# Editing a nanobody against an HNH endonuclease

The target is an HNH endonuclease from Cyanophyceae, possibly a single domain of the protein.

Target sequence: MGRHPQVNQRVVLLLKRQKGICPFCRLFFRDRDLLEIDHIIPRSQGGLDEFKNLQLLHRHCHDAKSAKDSR

Starting nanobody, numbered sequentially like the target: QVQLQESGGGLVQPGGSLRLSCAASGSTSNIVVMGWYRQVPGKERELVATITSNGHAMFADSARGRFTISRGNAKNTVYLQMNNLKPEDTAVYYCWSNSVYNPGELTWGQGTQVTVSS

Modelled complex:
């Protein structure tokens, strides 16, 4: 039972929109993959917290992207 | 405005090895992932391997255990080492990259032919 229904809903919707594929590495999300919800345009750069500004990433892709954002 | 240049393709016998290179130039500071696709004529492009800008490599199932991918730190160059090559590895290999803000908008190289035949 999900303790954060809005977070679970976003993950489900993102998986559907992305057809189960990480947009950076282009690989399918597999059972043991660590996942992160990411703002396409970071909030620090004016990005809004809305579904069209969200994407689901593998953690390793999120870490690589985040390194670029902080610079 | 990233440009990608592949090299290292050629003809090799089954069981042999090749090392492909991809050099990125232009606006490379925003690249998050580089990698390789391959295409057999008449089929869709198939992902082979990727590497993140901070060095994390991932592989499609067909490449695991036989291929490695690495970065040349100084030149924004990515290498695909292909070992124990098989006839089914014959394809045009394309380097690709994406950027931090438009990851689905891939930049492609021109392709390099790899042929595995006795």

All structures and binding effects described here come from computation, not from measurement.

## Step 1. V to A at position 32

The binder's V32, in CDR1, rests against the target's F24, A64 and K65. Against the starting design, alanine likely loses on binding by a wide margin. The variant cannot be placed reliably on the target. Removing two methyl groups presumably leaves a gap where a target loop meets a helix.

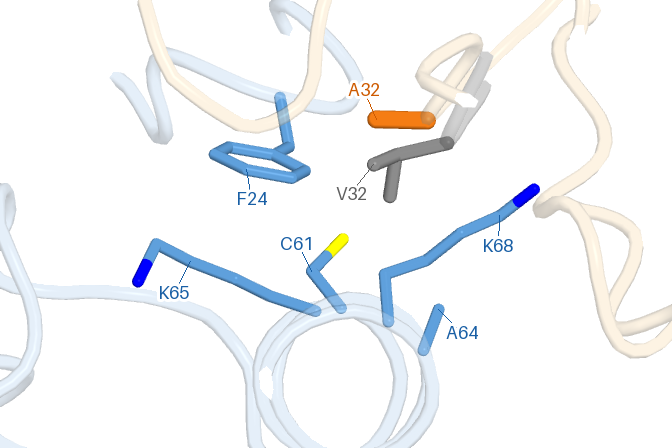
V to A at position 32 near the target's F24, A64 and K65, with the old side chain gray, the new one orange and target residues blue. The close-ups each come from a single predicted structure, whose polar contacts are dashed; a bond that most other predictions lack is treated as absent in the text.

## Step 2. V to I at position 32

The same valine, lying against the target's F24, A64 and K65, now gains a carbon. This variant is predicted to be a weaker binder than the starting design. Isoleucine keeps F24 and A64 but exchanges K65 for K68. With smaller and larger residues both losing, the site appears closely fitted to valine.

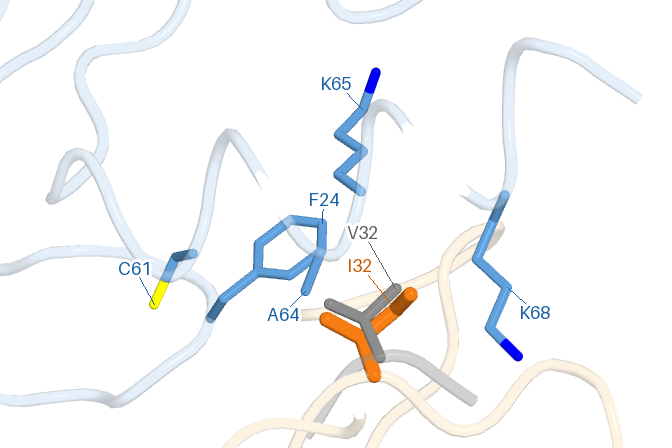
V to I at position 32, with the target's F24, A64, K65 and K68.

## Step 3. T to K at position 50

The binder's T50, in CDR2, touches C25 in a target loop. Versus the starting design, the lysine variant is probably much the weaker binder. No dependable complex emerges. A long, charged chain may find neither room nor enough water where the compact threonine sits.

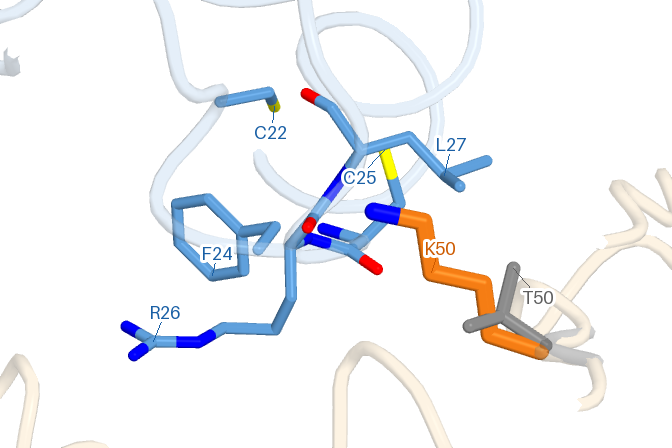
T to K at position 50, overlaid on the earlier design's pose near the target's F24, C25 and R26.

## Step 4. G to E at position 104

The binder's G104, in CDR3, only grazes the target's P23 and R26. Glutamate here is a probable improvement on the starting design, and the edit is kept. E104 lies against P23, plausibly adding contact that glycine cannot supply. Its negative charge may also suit the nearby R26, although no salt bridge appears.

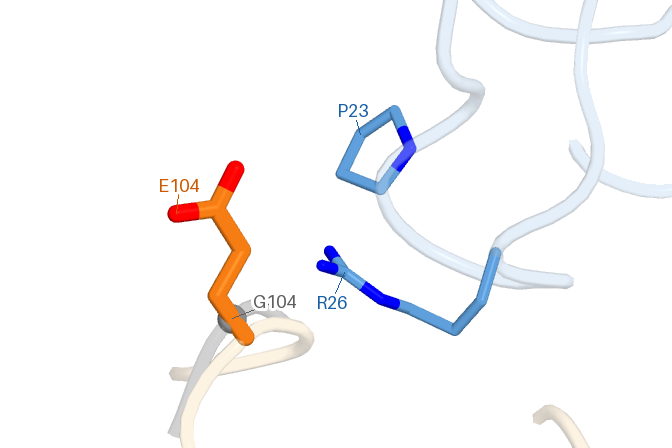
G to E at position 104, with the target's P23 and R26.

## Step 5. V to L at position 100

The binder's V100, in CDR3, leans on K65 and K68 of the target helix. With leucine, binding probably persists unchanged from the best design so far, so valine stays. L100 meets both lysines, while the binder's V33 loses touch with the target's C25, and its E104 with P23. The extra carbon seems to bring no net benefit.

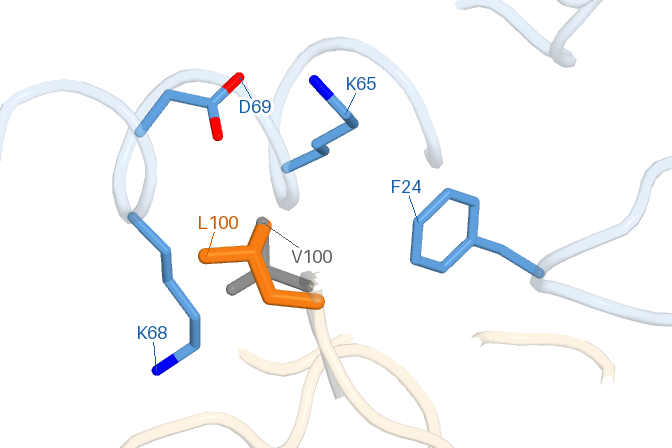
V to L at position 100, with the target's F24, K65, K68 and D69.

## Step 6. I to F at position 31

The binder's I31, in CDR1, has only marginal contact with the target's K68. Against the best design so far, phenylalanine likely loses on binding. The ring is just as marginal. Elsewhere, the binder's N98 gains a hydrogen bond to the target's P23 backbone, while E104 loses contact with that proline. These shifts do not clearly explain the loss.

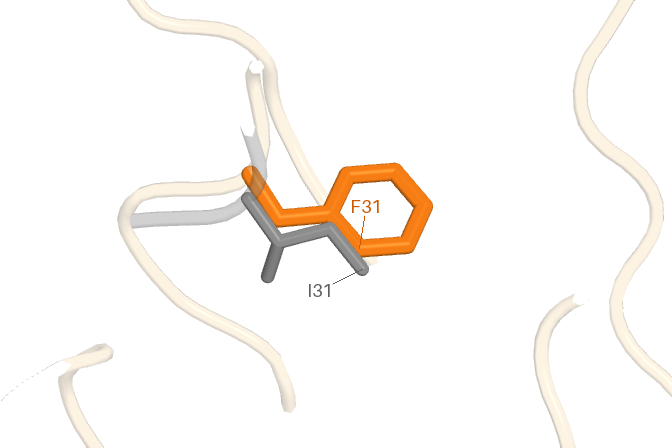
I to F at position 31, with no target residue near enough to draw.

## Step 7. N to L at position 54

The binder's N54, in CDR2, sits against A64 of the target helix. The leucine variant is predicted to be a stronger binder than the best design so far, and it is carried forward. L54 covers both D63 and A64. A nonpolar side chain probably suits the alanine's methyl group and the carbon portion of the aspartate better than an amide does.

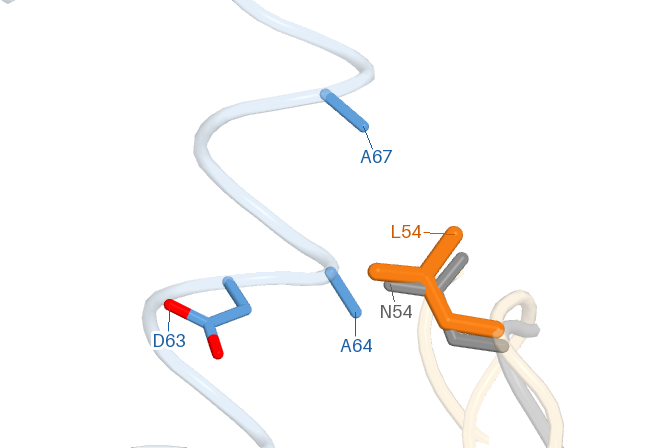
N to L at position 54, with the target's D63, A64 and A67.

## Step 8. V to P at position 100

The binder's V100 now touches only the target's K68. Versus the best design so far, the proline variant is probably an equally good binder, and valine is retained. P100 keeps the K68 contact. Valine, leucine and proline may all offer the modest nonpolar surface that a lysine's carbon chain needs.

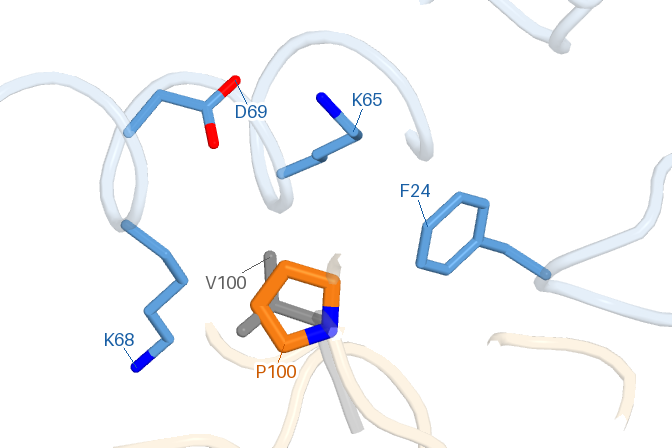
V to P at position 100, with the target's F24, K65, K68 and D69.

## Step 9. Y to R at position 101

The binder's Y101, in CDR3, makes no lasting contact with the target. Arginine is a probable improvement on the best design so far and is adopted. R101 forms a hydrogen bond with the target's Q45 and a salt bridge with its D69. These links apparently outweigh any repulsion from the target's nearby K65.

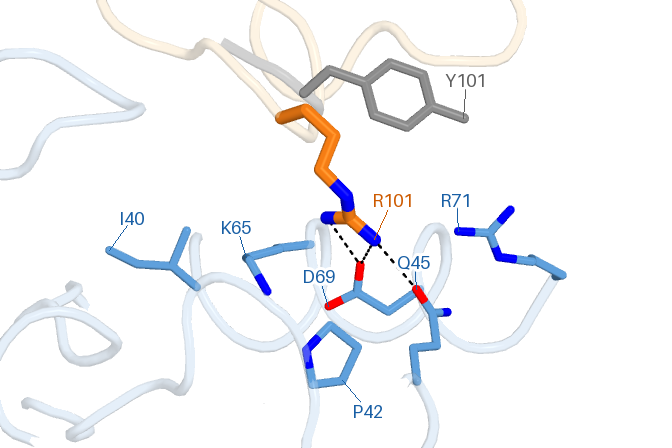
Y to R at position 101, with the target's Q45, K65 and D69.

## Step 10. V to A at position 32

In the design carrying E104, L54 and R101, V32 still contacts the target's F24, A64 and K65. With alanine, binding probably deteriorates sharply from the best design so far. A32 reaches F24 alone and loses both helix contacts. The gains elsewhere seem unable to replace the valine's bridge between loop and helix.

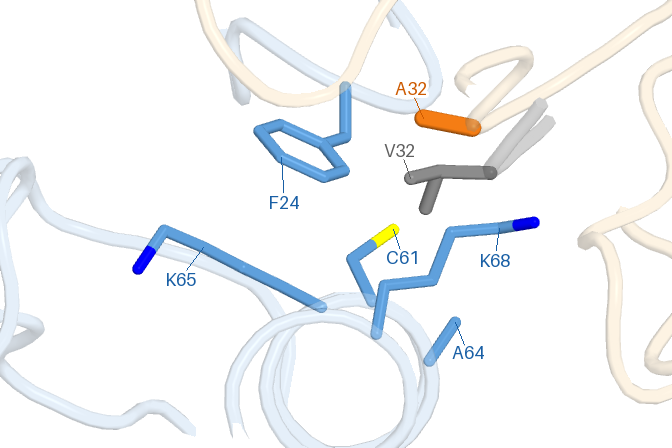
V to A at position 32 in the updated design, with the target's F24, A64 and K65.

## Step 11. T to V at position 52

The binder's T52, in CDR2, lies against H60 and A64 of the target helix. Against the best design so far, valine likely loses on binding. V52 keeps A64 but trades H60 for C61. The two side chains are similar in shape, so threonine's hydroxyl may matter, although it shows no hydrogen bond to the target.

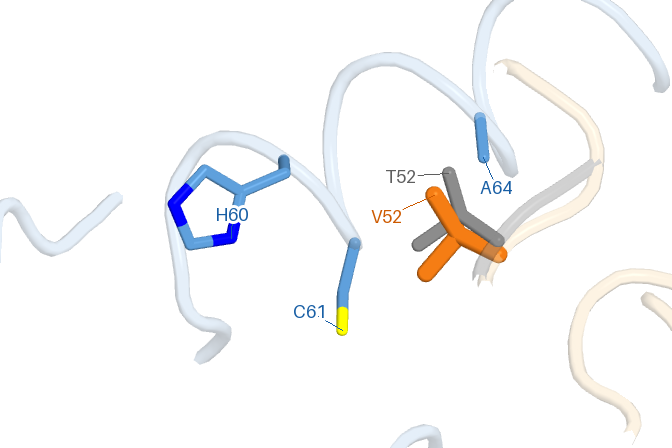
T to V at position 52, with the target's H60, C61 and A64.

## Step 12. M to E at position 58

The binder's M58, in CDR2, spans the target's L27, H58 and H60. The glutamate variant is predicted to be a far weaker binder than the best design so far. E58 retains L27 and H60 but loses H58. The binder's T52 also parts from the target's A64, and its W96 from C25. Placing a charge against leucine probably carries a cost that methionine avoids.

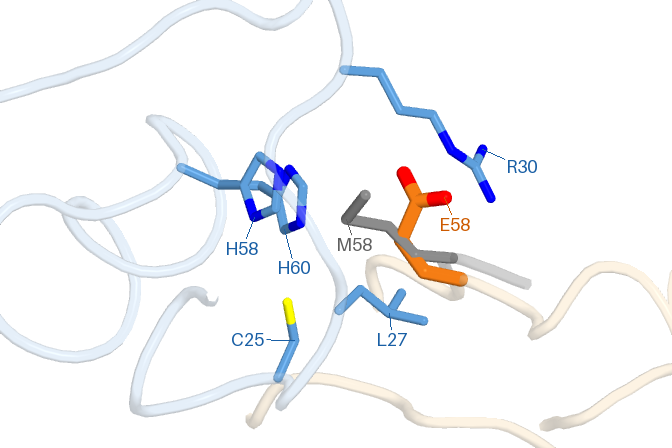
M to E at position 58, with the target's L27, H58 and H60.

## Step 13. N to M at position 98

The binder's N98, in CDR3, rests on the target's F24 and forms a hydrogen bond to its backbone. Versus the best design so far, the methionine variant is probably the weaker binder by far. Its position on the target is uncertain. Methionine lacks the amide, so the loss of that hydrogen bond is a plausible cause.

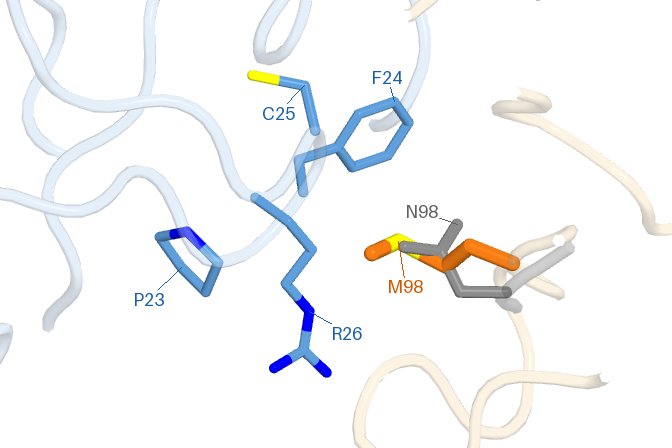
N to M at position 98, with the target's P23, F24 and C25.

## Step 14. S to P at position 53

The binder's S53, in CDR2, just brushes the target's A64 and K68. Proline is a probable severe impairment relative to the best design so far. P53 settles against A64, and the binder's I31 gains a backbone hydrogen bond to K68, but L54 loses both D63 and A64. The rigid ring may reshape CDR2 and draw the leucine off the helix.

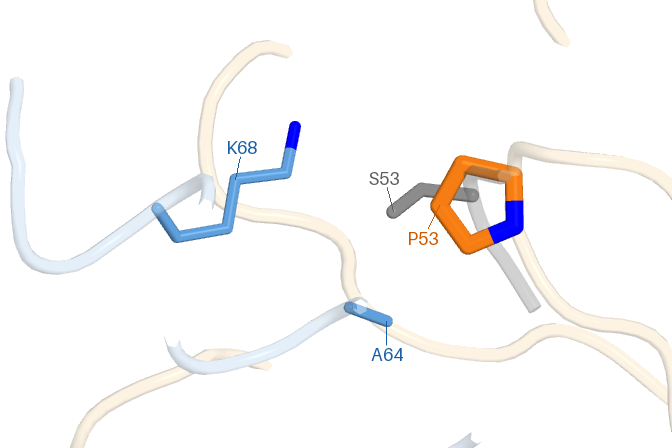
S to P at position 53, with the target's A64 and K68.

## Step 15. R to F at position 101

The binder's R101 links to the target's Q45 and D69, close to K65. With phenylalanine, binding probably deteriorates from the best design so far. F101, like the original tyrosine, finds no stable contact. This suggests that arginine's advantage lies in its charge and hydrogen bonding, which bulk alone cannot replace.

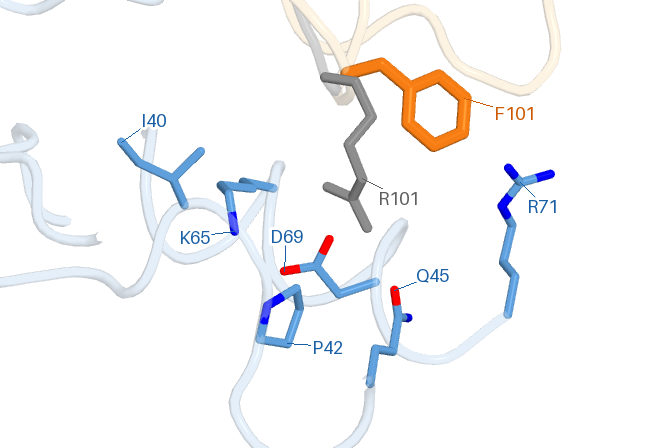
R to F at position 101, with the target's Q45, K65 and D69.

## Step 16. W to V at position 96

The binder's W96, in CDR3, covers the target's C25 and R26. Against the best design so far, valine likely loses heavily on binding. Modelling yields no trustworthy arrangement of the two proteins. Valine is probably too small to replace the broad indole surface along this target loop.

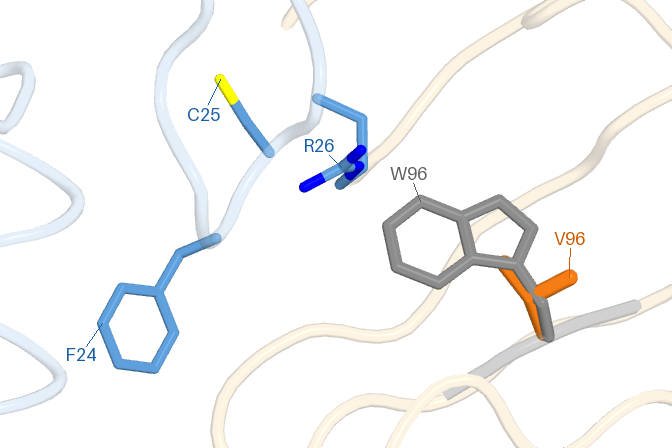
W to V at position 96, overlaid on the earlier design's pose near the target's F24, C25 and R26.

## Step 17. V to Y at position 33

The binder's V33, in CDR1, nestles against the target's F24 and C25. The tyrosine variant is predicted to be a much weaker binder than the best design so far. It finds no convincing placement on the target. The large ring probably crowds a space that valine already fills.

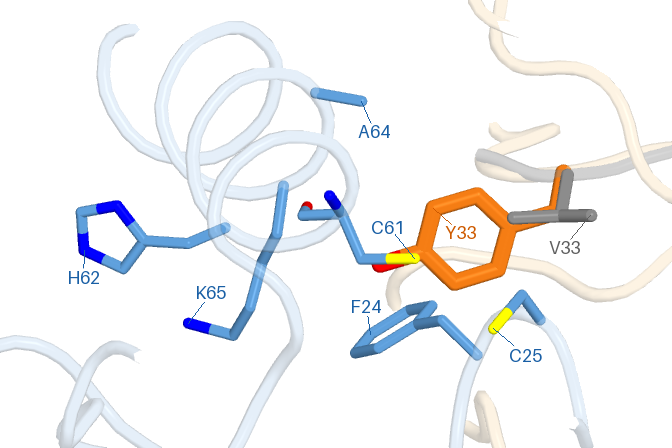
V to Y at position 33, overlaid on the earlier design's pose near the target's F24, C25 and C61.

## Step 18. N to F at position 98

The binder's N98 still touches the target's F24 and bonds to its backbone. Versus the best design so far, the phenylalanine variant is probably much the weaker binder. As with methionine, the binding geometry is unresolved. Both replacements are larger and nonpolar, so the lost hydrogen bond, crowding or both could be responsible.

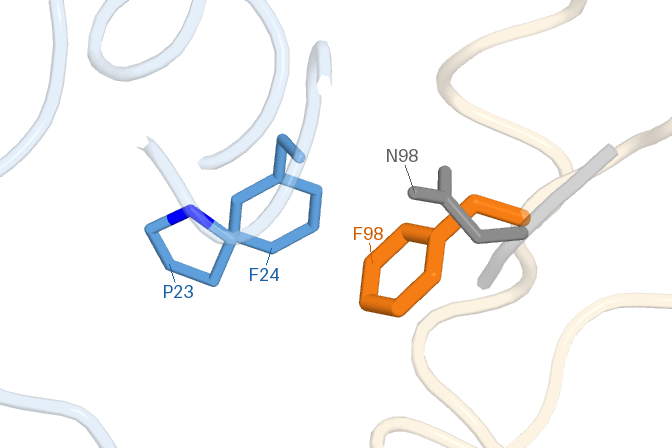
N to F at position 98, overlaid on the earlier design's pose near the target's P23 and F24.

## The resulting design

The best design overall combines three edits: G to E at position 104, N to L at position 54 and Y to R at position 101. It is predicted to bind far better than the starting nanobody, and its interface is modelled with confidence.

Final sequence: QVQLQESGGGLVQPGGSLRLSCAASGSTSNIVVMGWYRQVPGKERELVATITSLGHAMFADSARGRFTISRGNAKNTVYLQMNNLKPEDTAVYYCWSNSVRNPEELTWGQGTQVTVSS

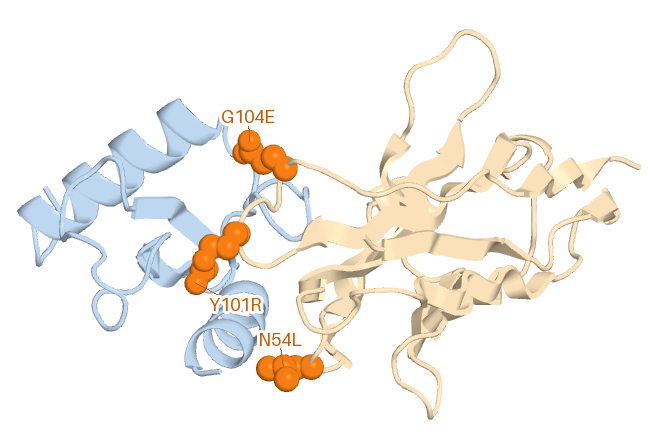
The final complex, with the target pale blue, the binder pale orange and the side chains that differ from the start as orange spheres.

## What this target wants from a binder

The predictions favor a close fit around the target's P23 to L27 loop and the helix running from H60 to D69. On the binder, that means compact side chains at V32, V33, T50 and T52, a broad ring at W96, a flexible nonpolar chain at M58, and an amide at N98 to engage the target's F24 backbone.

Gains are predicted at binder positions that start with little contact: leucine at 54 over the target's D63 and A64, arginine at 101 reaching Q45 and D69, and glutamate at 104 against P23. Position 100 accepts valine, leucine or proline about equally. The binder's S29, L47, H56, D61 and P103 also contact the target, but their importance is untested.

The predictions argue against shrinking the binder's residues 32 or 96, enlarging 32 or 33, and placing lysine at 50 or glutamate at 58. They also disfavor phenylalanine at 31, valine at 52, proline at 53, and nonpolar replacements for the polar contacts at 98 and 101.